Designing a minibinder against a Paenibacillus sensor histidine kinase

The binder covers a mostly helical surface of a Paenibacillus sensor histidine kinase, where a strip of phenylalanine, leucine and isoleucine side chains lies beside charged and polar ones.

Target sequence: MIVLIEEFGKYLRGSFNSRNLDRVVSLEYELALLRSYLYIEKERFGNRLNIVWEVDEELSLHLPPLSIQPLAENAVRHGILKRIRGGTLHIRITDHAKGTEIAISDDGVGMDQEKLDNILTHQDKEGGVGLLNTDRRLKQMYGDGLHISSHPDQGTTVSFHIPHVQKKED

Starting binder, 84 residues: QPPGSLAAFSAEGRAHAYRTLLDAYRLIRSLRRRGADPAVIRALRALAREFKQRFRAVGQPFDPDIFRDPDDRRDARRYLRLDQ

Backbone model:
């Protein structure tokens, strides 16, 4: 119960502290908020929500706030919890030569091609608003946004890349 | 240091915070129905009230009627009465 009160406080503080979207935050900061969100959802939904973390170690990365959490929120609300038995959320962050890939996958209900074609348009449904805003921010900052792969009854993967910024070691 | 300047709080940030508060109150409801310790429920409610009050102090409150899901709108009106 002490952990619950602490994570609940972090969850609330994180939402309030993300009010300035004009700056970048560390990956560690964004992941801490994501962990608090997922702790709250795990407490709500128990065995219907399973979470797998595959995050490379020692990443030194900065990104816009609300670049990861809205993807996870979408996967939980509109993928996993649409199934009575729930499902699994996979969080994968992989360092590559040219940048870091962030991928959020679920084994939820997925989308048919028509829904997939509309999820990032101005014709979006309620569930797509967070994805649309995230896509816009990433395009504005990096010139490329969200990439979405989805199939009915097989789930959805939403991913993006943050270009690798090399710093010389002396 | 001003707590939450209106200029620094985007419409997207407000909407995300409203969703967060809604989900927070839904968790409290779930825990109470499962017989959680009343002291824990009181602590969680106090935290939620504190952040709701900070939202009201930031300026124009989020209108819960922009939620399209009827259950979300109903719960938002019940728990997030930021337009009083």
């Amino acid at each position: 119960m002490i952990v619950l009160i602490e994570e609940f406080g972090k969850y609330l503080r994180g939402s309030f502290n993300s009010r300035n979207l004009d700056r970048v935050v560390s990956l560690e900061y964004e992941l801490a908020l994501l962990r608090s969100y997922l702790y709250i959802e795990k407490e709500r939904f128990g065995n219907r929500l399973n979470i797998v973390w595959e995050v490379d170690e020692e990443l030194s990365l900065h990104l816009p706030p609300l670049s990861i959490q809205p993807l996870a929120e979408n996967a939980v609300r509109h993928g996993i919890l649409k199934r009575i038995r729930g499902g699994t959320l996979h969080i994968r962050i992989t360092d590559h030569a040219k940048g870091t890939e962030i991928a959020i996958s679920d084994d939820g209900v997925g989308m048919d091609q028509e829904k997939l074609d509309n999820i990032l348009t101005h014709q979006d449904k309620e569930g797509g608003v967070g994805l649309l805003n995230t896509d816009r921010r990433l395009k504005q900052m990096y010139g490329d946004g969200l990439h979405i792969s989805s199939h009915p009854d097989q789930g959805t993967t939403v991913s993006f890349h943050i270009p690798h910024v090399q710093k010389k070691e002396d | 240091q001003p707590p939450g300047s209106l200029a620094a709080f985007s419409a997207e940030g407000r909407a995300h915070a409203y969703r967060t508060l809604l989900d927070a109150y839904r968790l409290i409801r779930s825990l109470r129905r499962r017989g959680a310790d009343p002291a824990v429920i009181r602590a969680l409610r106090a935290l939620a009230r504190e952040f709701k009050q900070r939202f009201r102090a930031v300026g124009q409150p989020f209108d819960p009627d922009i939620f399209r899901d009827p259950d979300d709108r109903r719960d938002a009106r019940r728990y997030l009465r930021l337009d009083q």

The binder's first two helices meet the target's hydrophobic Ile5, Phe8, Leu12 and Phe16, and its opening loop runs past target Arg19. All structures and effects described here are predictions from a model, with no experiment behind them. Each design is made from, and compared with, the best one so far, called the template.

Changing binder Leu44 to Lys and Phe55 to Met makes predicted binding much weaker. In the template these second-helix residues rest on the target, Leu44 against Ile5 and Phe8, and Phe55 against Phe16. The altered binder cannot be placed reliably. Burying a charge in a hydrophobic patch is a plausible cause, though the methionine may contribute. The template stays.

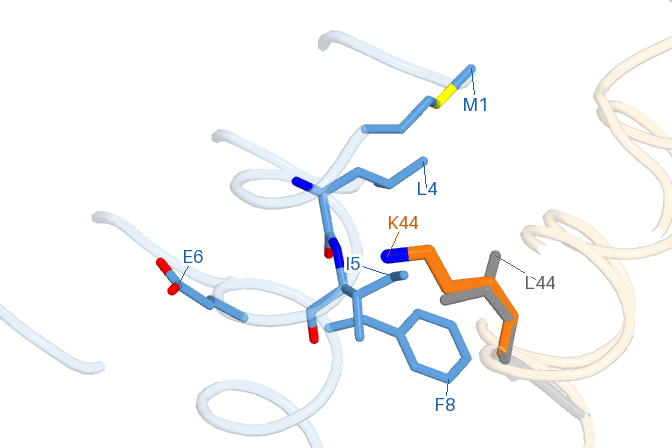
Binder Leu44 to Lys, laid onto the template's pose, with the old side chain gray, the new one orange and target residues including Ile5 and Phe8 blue. Each close-up shows one of several predicted models, with close polar atoms joined by dashes; only those that persist from model to model count as bonds in the text.

With binder Glu12 to Leu and Arg19 to His, predicted affinity decreases. Leucine touches target Leu66 and Arg137 but cannot make the glutamate's salt bridge to Arg137. Histidine largely withdraws from target Arg77, easing a meeting of like charges. The lost bridge seems the likelier cost, and neither change is kept.

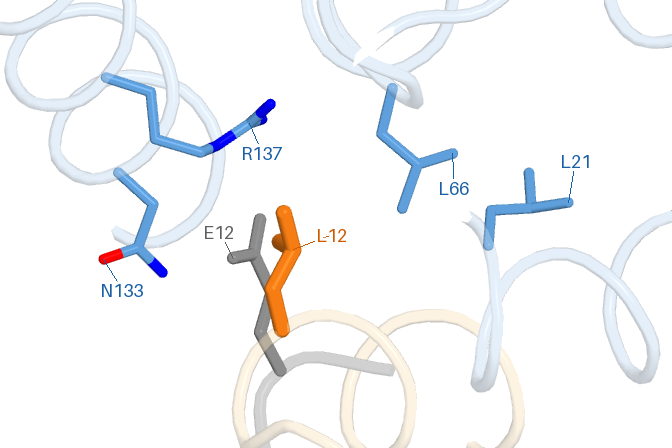
Binder Glu12 to Leu, with target Leu21, Leu66, Asn133 and Arg137.

Binder Ala43 to Gly with Phe51 to Glu has a negative predicted effect. Glycine gives up alanine's contact with target Ile5 and may loosen the second helix. Glutamate still reaches target Leu12 and Phe16, but lacks the ring's contact with Arg13. The design is set aside.

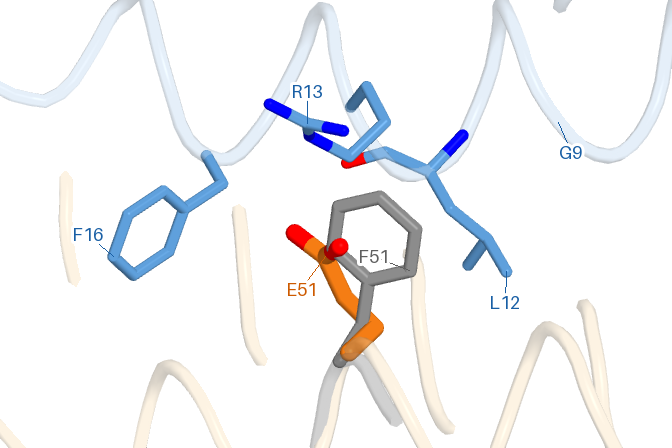
Binder Phe51 to Glu, with target Leu12, Arg13 and Phe16.

Pairing binder Phe9 to Trp with the same Phe51 to Glu makes predicted binding stronger. The larger ring in the opening loop keeps its contact with target Arg19 and also reaches Phe16, while binder Glu51 again lies against target Leu12 and Phe16. Since glutamate appears in both designs, the reversal points to adding tryptophan, retaining binder Ala43, or both. This becomes the template.

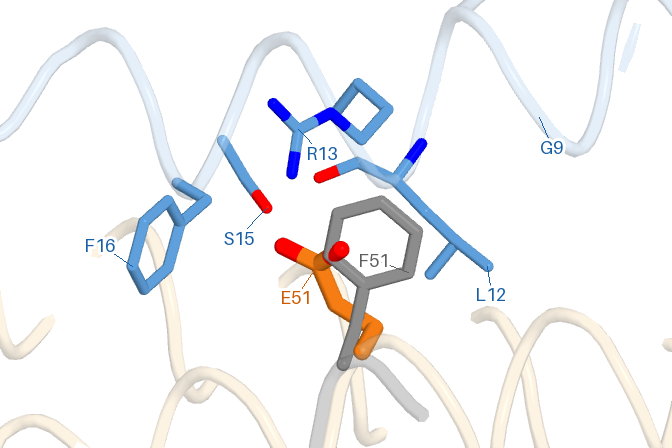
Binder Phe51 to Glu, with target Leu12, Arg13, Ser15 and Phe16.

Predicted affinity is about unchanged by binder Ser5 to Asp and Ala24 to Gly. Loop position 5 has no lasting contact either way. In the first helix, alanine sits against target Phe8, whereas glycine only grazes Phe8 and Tyr11, so a smaller residue appears tolerable. The template stays.

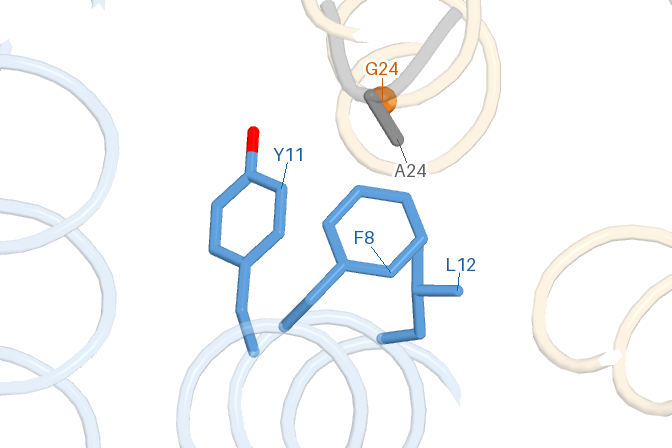
Binder Ala24 to Gly, with target Phe8, Tyr11 and Leu12.

A design with binder Ala8 to Asp and Thr20 to Ile is more likely to bind, by the model. Where alanine only brushes target Arg19, aspartate forms a salt bridge, and its backbone hydrogen-bonds to that of target Asn20. Isoleucine keeps threonine's contacts with target Tyr11, Leu12 and Ser15 and adds Gly14. Either the charge pairing or the extra nonpolar surface could explain the gain. Both changes are carried forward.

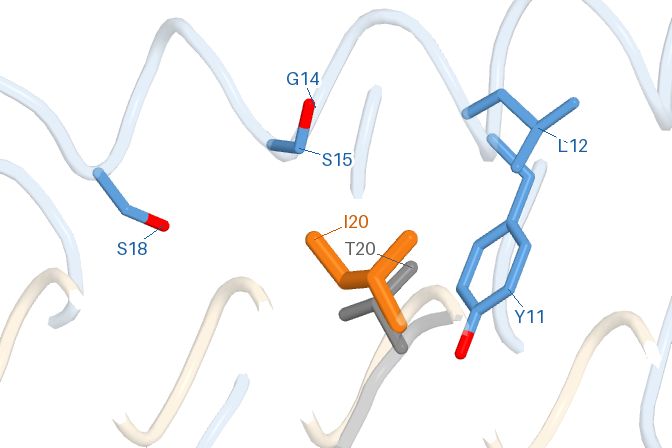
Binder Thr20 to Ile, with target Tyr11, Leu12, Gly14 and Ser15.

After binder Leu44 to Tyr and Asp72 to Tyr, predicted affinity decreases sharply. The template's leucine fits against target Ile5 and Phe8, and its third-helix aspartate pairs with target Arg77. With the tyrosines, the model finds no dependable arrangement. One ring may be too bulky for the leucine's site, while the other removes a favorable charge. Both are dropped.

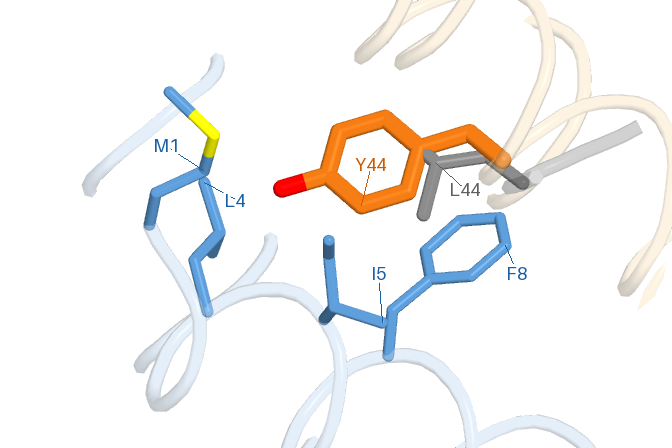
Binder Leu44 to Tyr, with target Met1, Leu4, Ile5 and Phe8.

Binder Gly4 to Met and Leu27 to Asp have a strongly negative predicted effect. Leucine spans target Phe8, Ile40, Glu43 and Arg44. Aspartate forms a salt bridge with Arg44, but leaves Phe8 and approaches the target's like-charged Glu41. The binder shifts, and although its new methionine reaches target Asn133 and Arg136, its Asp8 loses target Arg19. The new contacts apparently cannot replace a well-seated leucine, and the template stays.

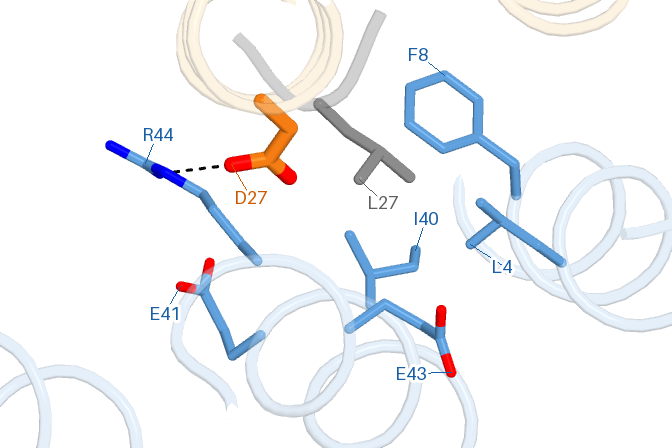
Binder Leu27 to Asp, with target Phe8, Ile40, Glu41 and Arg44.

Predicted binding is weaker with binder Asp8 to Glu and Ala24 to Ser. Despite having the same charge, the longer glutamate loses the salt bridge to target Arg19 and the backbone bond to Asn20. Serine touches target Leu12 as well as Phe8, but brings a hydroxyl into oily surroundings. Either could be responsible, and neither is kept.

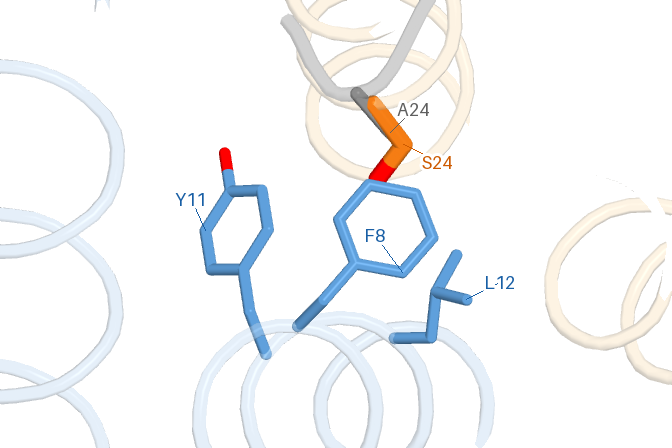
Binder Ala24 to Ser, with target Phe8, Tyr11 and Leu12.

Changing binder Arg19 to Gln and Arg54 to Lys leaves predicted binding much the same. Glutamine replaces a like-charge encounter with target Arg77 by a hydrogen bond, and lysine leans on target Phe16 as arginine does. Binder Asp23 meanwhile loses its salt bridge to target Arg44, so gains and losses may cancel. The template is retained.

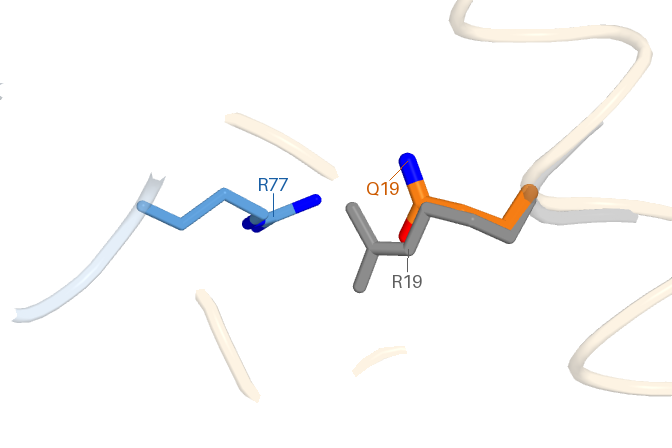
Binder Arg19 to Gln, with target Arg77.

With binder Ala15 to Arg and Asp23 to Asn, predicted affinity increases. Asparagine keeps the hydrogen bond to target Tyr11, giving up the salt bridge with Arg44 but escaping repulsion from Glu41. The new arginine only skims target Gly130, so the neutral amide is the more visible explanation, though it is not tested alone. The gain comes even as binder Asp8 loses its salt bridge. Both changes enter the template.

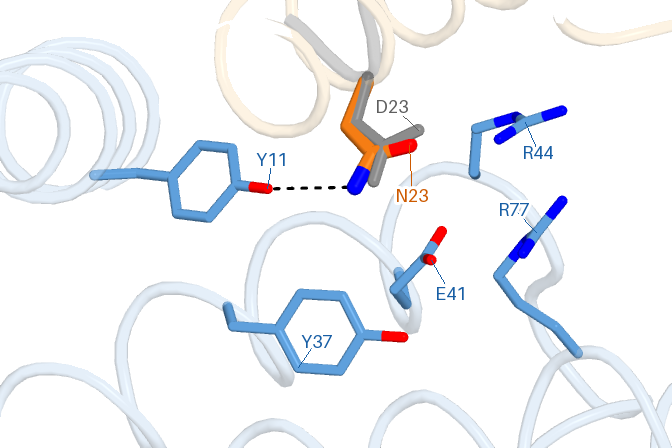
Binder Asp23 to Asn, with target Tyr11, Glu41 and Arg44.

Binder Arg19 to Asn with Leu44 to Pro is far less likely to bind, by the model. Asparagine trades repulsion from target Arg77 for a hydrogen bond to Glu73. Proline retains target Phe8 but loses Ile5, and, lacking a backbone amide hydrogen, probably disturbs the binder's second helix. The design is discarded.

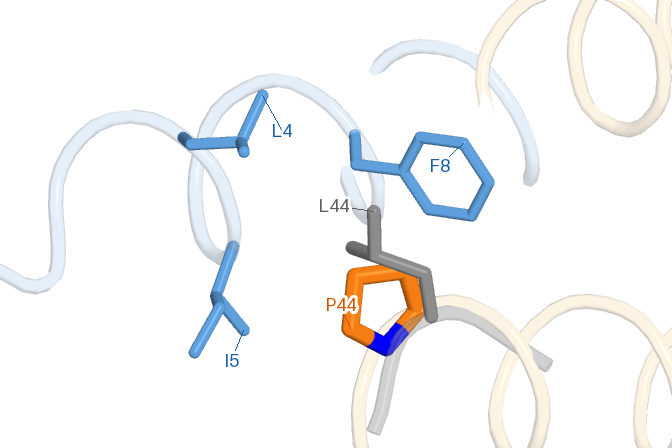
Binder Leu44 to Pro, with target Leu4, Ile5 and Phe8.

The predicted effect of binder Ile20 to Thr and Phe55 to Leu is roughly neutral. Threonine loses target Gly14 but keeps Tyr11, Leu12 and Ser15, and leucine leaves target Ser15 but still covers Phe16. This suggests that isoleucine is not essential here, although it arrived in an improved design. The template stays.

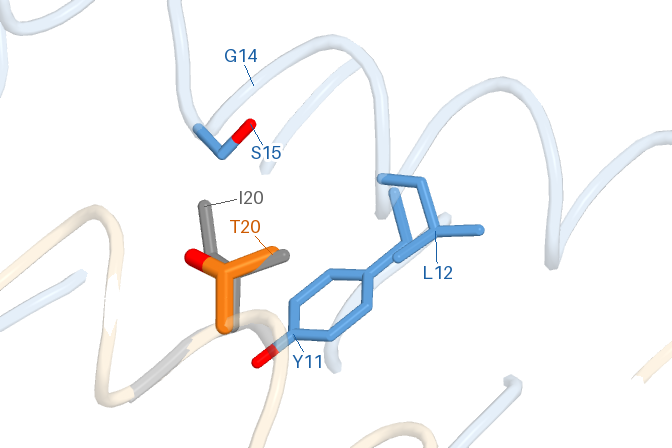
Binder Ile20 to Thr, with target Tyr11, Leu12, Gly14 and Ser15.

Changing binder Ala24 to Lys and Asp69 to Ala makes predicted binding much weaker. The small Ala24 nestles against target Phe8 and Leu12. Lysine leaves Leu12 and hydrogen-bonds to the target backbone at Phe8 and Lys10, and the binder shifts, perhaps for lack of room. Binder loop position 69 also loses its salt bridge to target Arg77, so the cost may be shared. Neither change is kept.

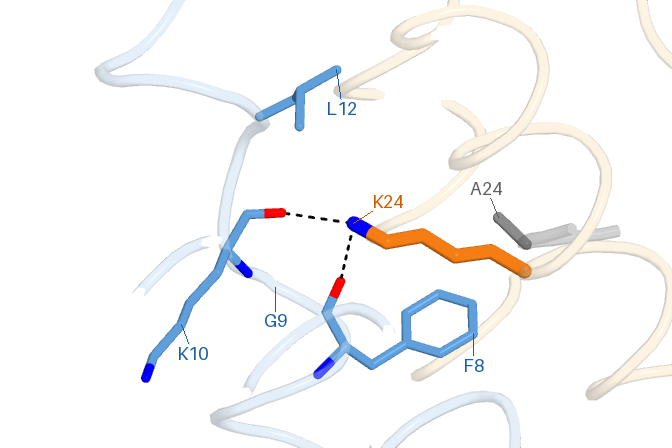
Binder Ala24 to Lys, with target Phe8, Lys10 and Leu12.

Predicted affinity decreases with binder Asn23 to Arg and Asp69 to Lys. Arginine gains a salt bridge to target Glu73, but loses the hydrogen bond to Tyr11 and sits near the positive Arg77. Lysine touches target Glu126 instead of pairing with Arg77, and binder Asp72 loses its own bridge to that residue. Added positive charge seems unwelcome here, and the template stays.

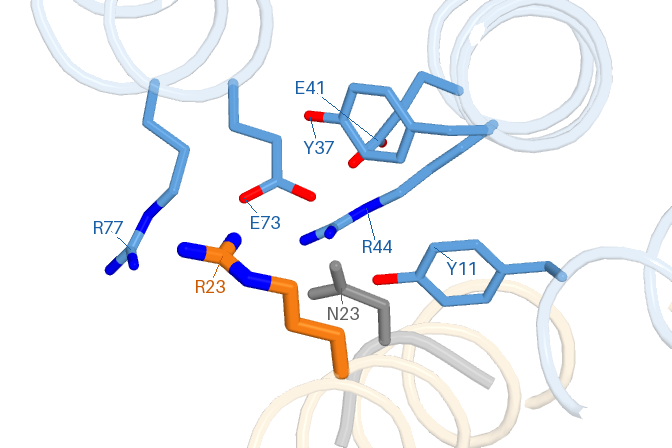
Binder Asn23 to Arg, with target Tyr11, Glu73 and Arg77.

The best design overall carries Ala8 to Asp, Phe9 to Trp, Ala15 to Arg, Thr20 to Ile, Asp23 to Asn and Phe51 to Glu. Its predicted binding is much stronger than the starting binder's, and the model is confident in its interface.

Final sequence: QPPGSLADWSAEGRRHAYRILLNAYRLIRSLRRRGADPAVIRALRALAREEKQRFRAVGQPFDPDIFRDPDDRRDARRYLRLDQ

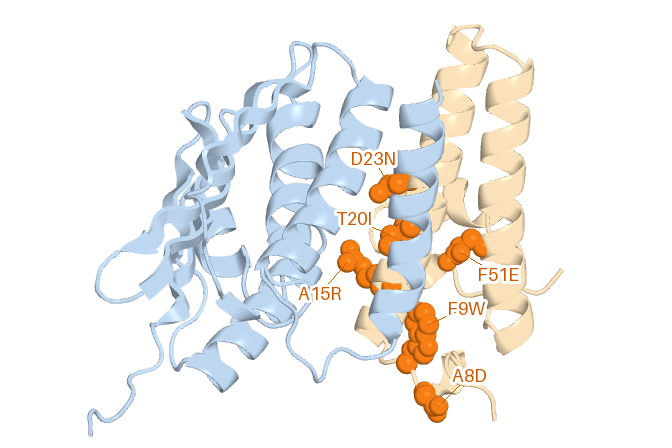
The whole final complex, with the target pale blue, the binder pale orange and side chains that differ from the start as orange spheres.

The predictions favor a binder that covers the target's hydrophobic strip with closely fitting side chains: leucines at binder positions 27 and 44 around target Phe8, a small residue such as alanine at 24, and tryptophan at 9 with phenylalanine or leucine at 55 against target Phe16. Binder position 20 accepts isoleucine or threonine. Along the polar edge, they favor binder Asn23 beside target Tyr11, binder Glu12 facing target Arg137, and binder Asp69 and Asp72 facing target Arg77. Aspartate suits binder position 8, though its salt bridge does not persist. Because changes come in pairs, these preferences are inferences. The predictions argue most against charge at binder positions 24, 27 and 44, a bulky ring or proline at 44, and removing the acids near target Arg77.